Scientist: The target is a GIY-YIG domain-containing protein from Aetokthonos hydrillicola: MYNNLSFSYVPFQTPSGNRYTYIAYLITPFTGFSHAAGNYMFAYKLPYGQWQVLYVGQTNDFAARFSNHHKLNSAIKKGATHILVRVNDNEIARKLEEFEMIAWLTPELNELLKYY

The starting nanobody, numbered sequentially, is: QVQLVESGGGSVQAGGSLRLSCAASGYTDSIEVMGWFRQAPGKEREGVAALATDGGETYYADSVKGRFTVSLDNAKNTVYLQMNSLKPEDTALYYCAALAYDDDSDDPDDKKMYWGQGTQVTVSA

All structures and binding effects here are computed predictions, not measurements.

The first candidate changes the binder's Leu51 to Ile, in CDR2. What happens?

Colleague: It comes out behind in the prediction. Leu51 only grazes target Leu96, and Ile makes no lasting contact. CDR3 gains interactions elsewhere, so the contacts don't explain the decline. Leu51 stays.

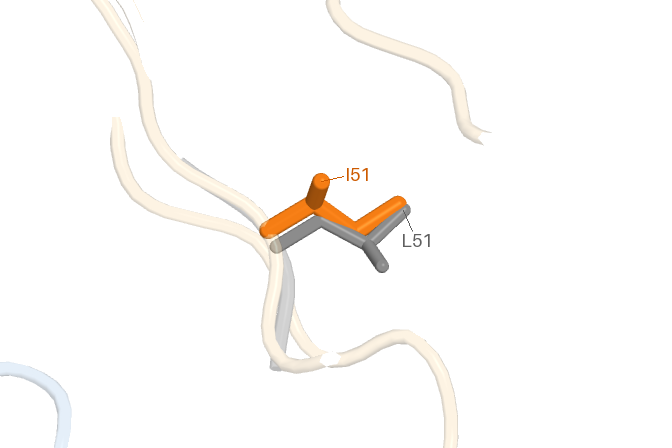
Leu51 to Ile, with the old side chain gray and the new orange; target residues, otherwise blue, are too distant to appear. Here and below, any dashes link polar atoms that lie close in one sampled model; the text follows the consensus of the predictions, so the two can differ.

Scientist: What about Glu32 to Phe, in CDR1?

Colleague: Predicted affinity is about the same, so Glu32 remains. Either side chain rests against target Lys95, and extra CDR3 contacts bring no clear benefit.

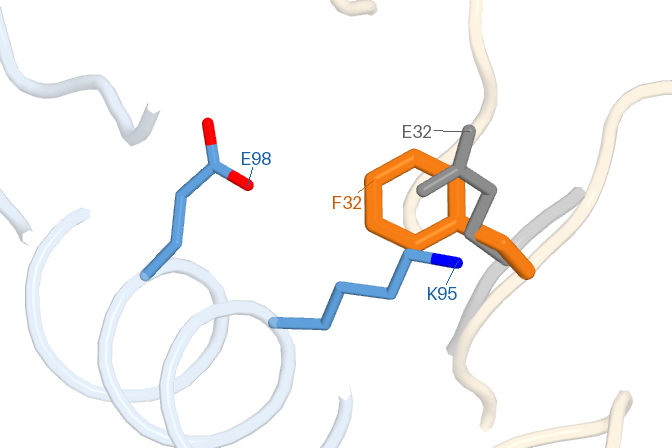
Glu32 to Phe, beside target Lys95 and Glu98.

Scientist: And Lys111 to Asn, in CDR3?

Colleague: That is predicted to improve binding. Lys forms a salt bridge with target Glu98. Asn instead packs against Glu98 and hydrogen-bonds to it, to target Asn110 and to the backbone of target Val56. A short amide that both donates and accepts hydrogen bonds probably fits this polar spot better. This becomes the incumbent, the design that subsequent replacements build on.

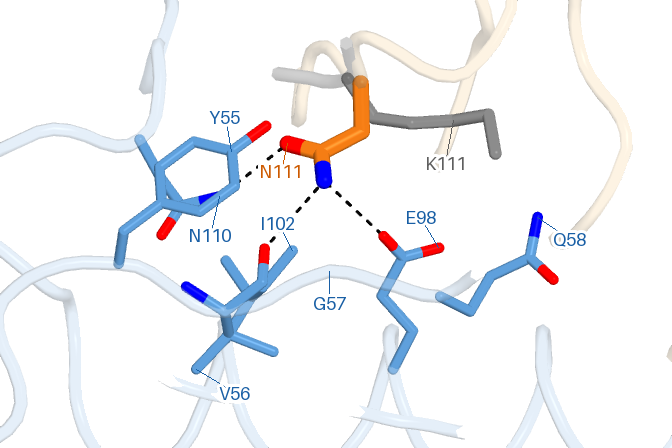
Lys111 to Asn, among target residues including Val56, Glu98 and Asn110.

Scientist: How does Met113 to Phe, also in CDR3, fare?

Colleague: It comes out ahead in the prediction and is kept. Met lies against target Phe99, Ile102 and Leu112, while its backbone pairs with those of target Glu111 and Leu113. Phe preserves all that and also reaches target Ala103, suggesting that the ring fills this hydrophobic patch more fully.

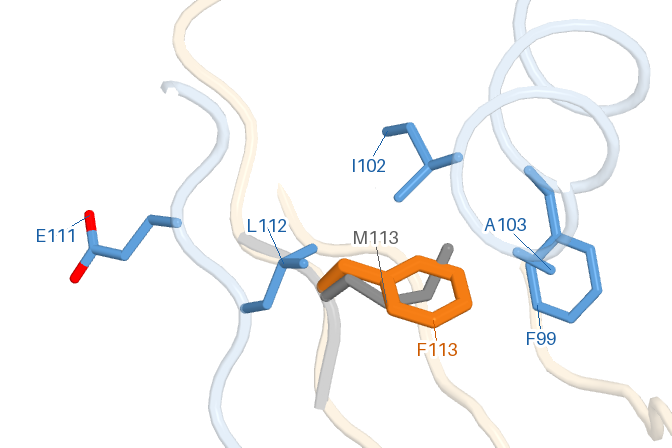
Met113 to Phe, with target Phe99, Ile102, Ala103, Glu111 and Leu112.

Scientist: Next door, what does Tyr114 to Trp do?

Colleague: It comes out level with the incumbent in the prediction. Tyr touches target Leu113, while the larger Trp extends to target Tyr115 as well, without evident reward. Tyr114 stays.

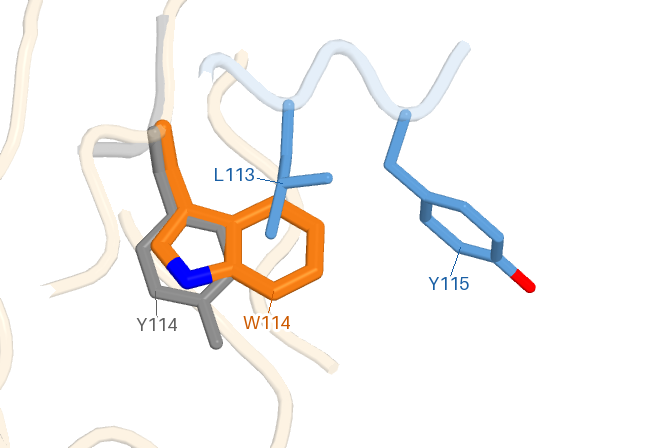
Tyr114 to Trp, near target Leu113 and Tyr115.

Scientist: Back in CDR1, what about Gly35 to Leu?

Colleague: Predicted affinity is far lower, so Gly stays. It just brushes target Phe99, and with Leu the complex has no reliably predicted arrangement. There may be no room for a bulky side chain, though no contacts are available to confirm that.

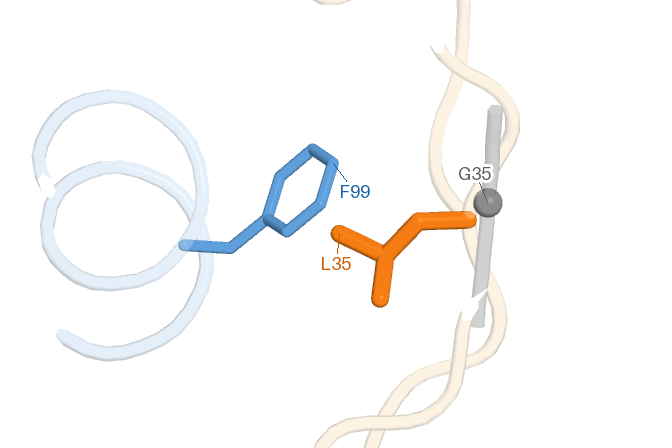
Gly35 to Leu, with target Phe99.

Scientist: Suppose CDR3 takes both Leu99 to Phe and Asp107 to Tyr?

Colleague: The pair falls far behind in the prediction and is dropped. Phe retains Leu's packing against target Glu98 and Phe99 and adds Ile102. Tyr107 gives up Asp's salt bridge to target Arg65 and finds no stable partner. Crowding by the ring or the lost charge pair could be responsible, but the two replacements can't be separated.

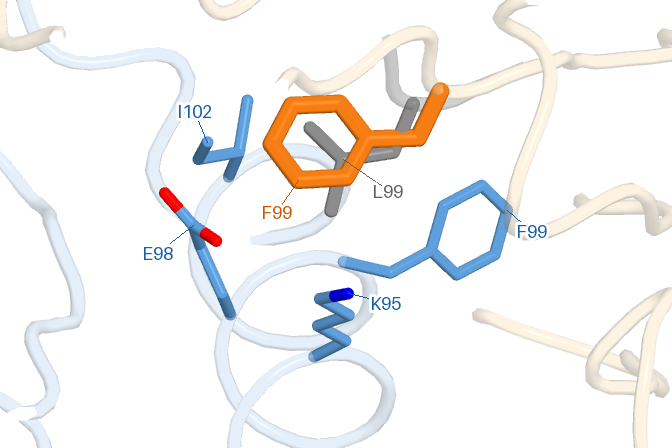
Leu99 to Phe, with target Lys95, Glu98, Phe99 and Ile102.

Scientist: And Tyr101 to Asp, in the same loop?

Colleague: It is predicted to impair binding, so Tyr stays. Tyr lies against target Lys95 and Glu98 and hydrogen-bonds to the latter. Asp holds neither, plausibly because it is too short and shares Glu98's negative charge. Binder Asp107 also loses its salt bridge to target Arg65.

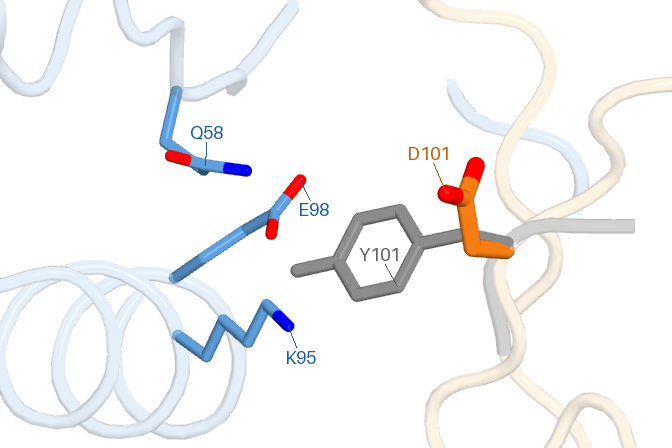
Tyr101 to Asp, with target Gln58, Lys95 and Glu98.

Scientist: What about Pro108 to Asp with Asp110 to Gly, again in CDR3?

Colleague: Predicted affinity is higher, making this the incumbent. Pro has no persistent contact, whereas Asp108 meets target His69. Gly110 surrenders Asp's salt bridge to target Arg65 and hydrogen bond to target Tyr55, but binder Asp109 and Asn111 now bond to Tyr55. Removing proline and adding glycine may let the loop resettle, although neither replacement can be credited alone.

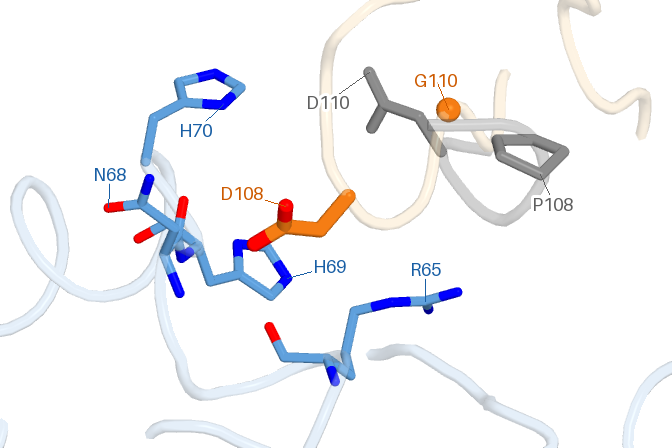
Pro108 to Asp and Asp110 to Gly, with the old binder overlaid on the new pose near target Arg65, Asn68, His69 and His70.

Scientist: How does Phe113 to Tyr compare?

Colleague: It comes out far behind in the prediction, and Phe stays. Tyr has the same packing partners and backbone bonds, so the contacts offer no explanation. Placing a hydroxyl in a hydrophobic patch may be costly.

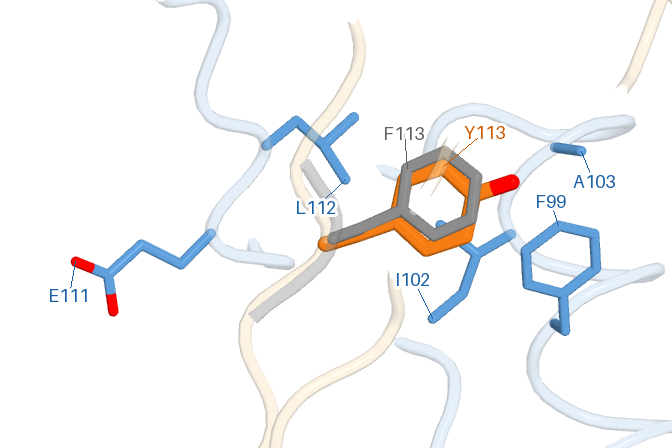
Phe113 to Tyr, with target Phe99, Ile102, Ala103, Glu111 and Leu112.

Scientist: And Tyr59 to Phe, in CDR2?

Colleague: Predicted affinity hardly changes. Phe loses Tyr's hydrogen bonds to target Ser16 and Glu100, but still touches both and adds target Leu96. The hydroxyl seems dispensable, though the incumbent keeps it.

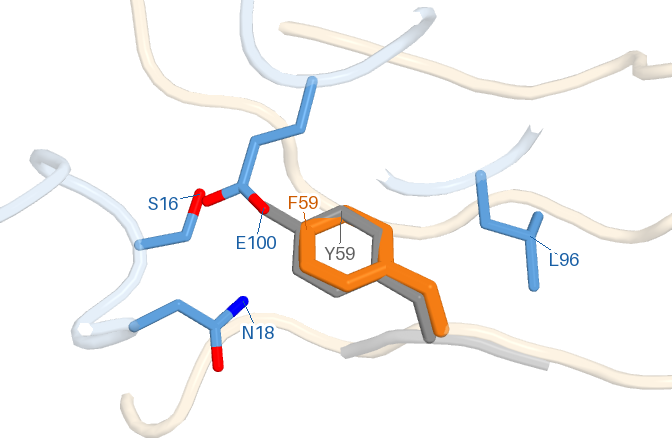
Tyr59 to Phe, near target Ser16, Asn18, Leu96 and Glu100.

Scientist: What happens with Met34 to Gln plus Gly35 to Met, in CDR1?

Colleague: Together they are predicted to impair binding greatly, and neither is kept. Both original residues merely skim target Phe99. Met35 now packs against it, while Gln34 has no consistent contact. Elsewhere, binder Glu32 loses its packing against target Lys95, and binder Arg45 loses contacts with target Ala103 and Trp104. Bulk at position 35 may displace the binder, consistent with the Leu candidate, but Gln34 could also contribute.

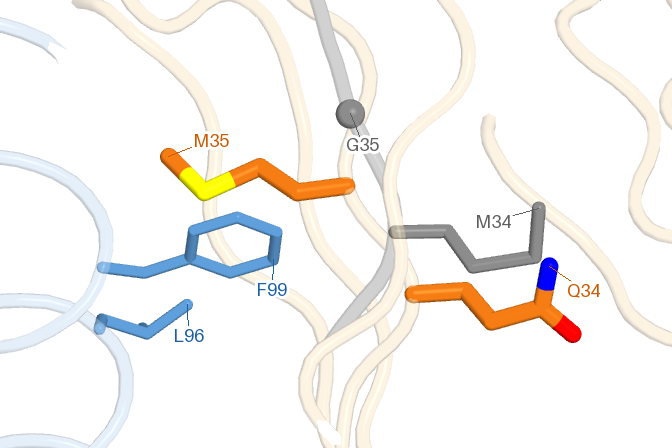
Met34 to Gln and Gly35 to Met, with target Leu96 and Phe99.

Scientist: What does Phe113 to His give?

Colleague: Far lower predicted affinity, so Phe remains. His keeps the backbone pairing and most of the packing but loses target Phe99. Its ring is smaller and more polar, which, alongside the Tyr result, suggests that this site prefers nonpolar bulk.

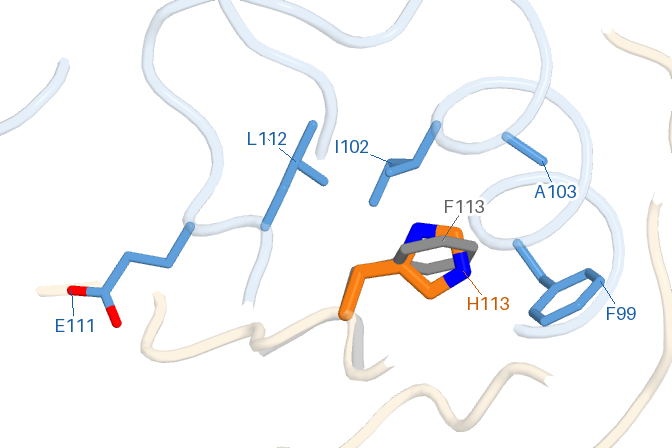
Phe113 to His, with target Phe99, Ile102, Ala103, Glu111 and Leu112.

Scientist: And Tyr59 to Ser?

Colleague: It roughly ties with the incumbent in the prediction and isn't adopted. Ser loses Tyr's contacts with target Ser16 and Glu100 and only brushes target Asn18. Apparently even the ring contributes little.

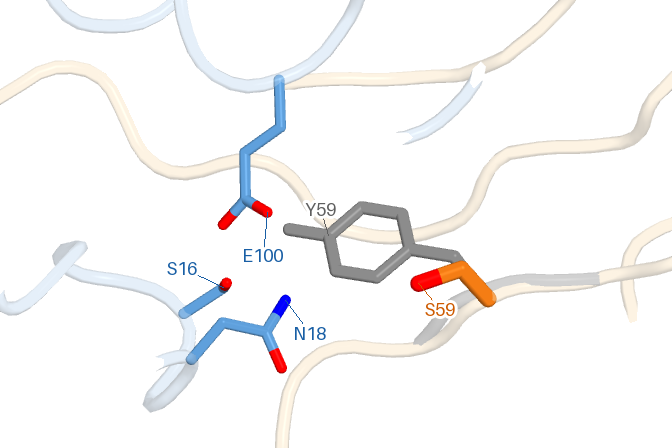
Tyr59 to Ser, near target Ser16, Asn18 and Glu100.

Scientist: How about Tyr114 to Arg, in CDR3?

Colleague: It is predicted to impair binding severely, so Tyr stays. Arg still touches target Leu113, although binder Lys112 no longer does. Since Trp is tolerated, an aromatic ring may suit that leucine better than a flexible, charged chain, but the contacts explain little of so large a drop.

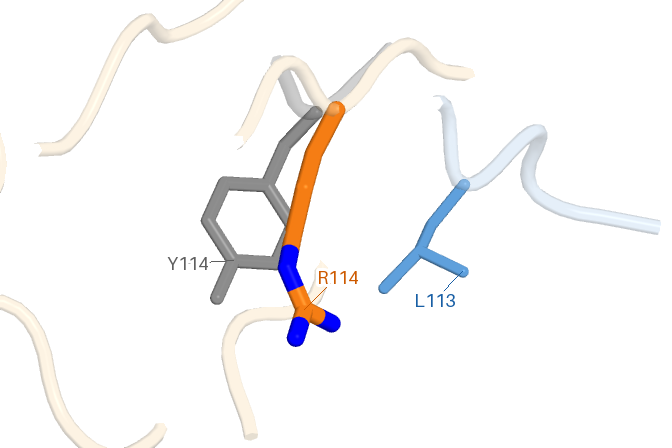
Tyr114 to Arg, beside target Leu113.

Scientist: Which design is best overall?

Colleague: The one combining Pro108 to Asp, Asp110 to Gly, Lys111 to Asn and Met113 to Phe, which comes out far ahead of the start in the prediction, with a confidently modelled interface: QVQLVESGGGSVQAGGSLRLSCAASGYTDSIEVMGWFRQAPGKEREGVAALATDGGETYYADSVKGRFTVSLDNAKNTVYLQMNSLKPEDTALYYCAALAYDDDSDDDDGNKFYWGQGTQVTVSA

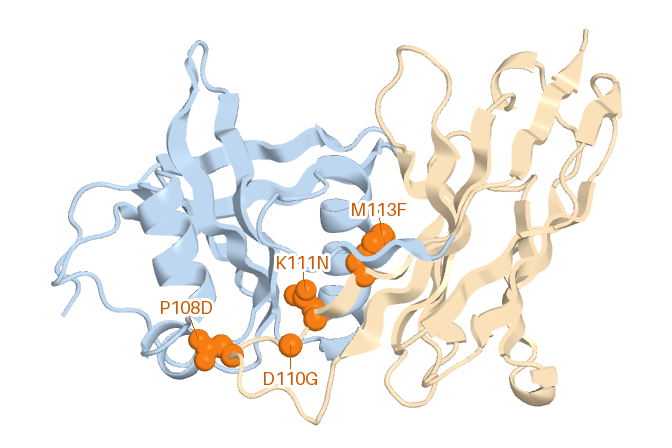
The final complex, with the target pale blue, the binder pale orange and side chains that differ from the start as orange spheres.

Scientist: So what does this target want from a binder?

Colleague: The predictions favor a CDR3 that combines hydrophobic packing with hydrogen bonds. Binder Phe113 supplies a nonpolar ring for target Phe99, Ile102, Ala103 and Leu112, while binder Asn111 and Tyr101 engage the polar area around target Glu98. They also favor an aromatic residue at binder position 114, and Asp108 with Gly110 as a pair. Binder positions 32 and 59 tolerate the replacements tried.

In the binder, they argue against polar rings at 113, Arg at 114, Asp at 101, Ile at 51, Phe99 combined with Tyr107, and bulk in place of Gly35. Extra contacts alone don't ensure higher predicted affinity.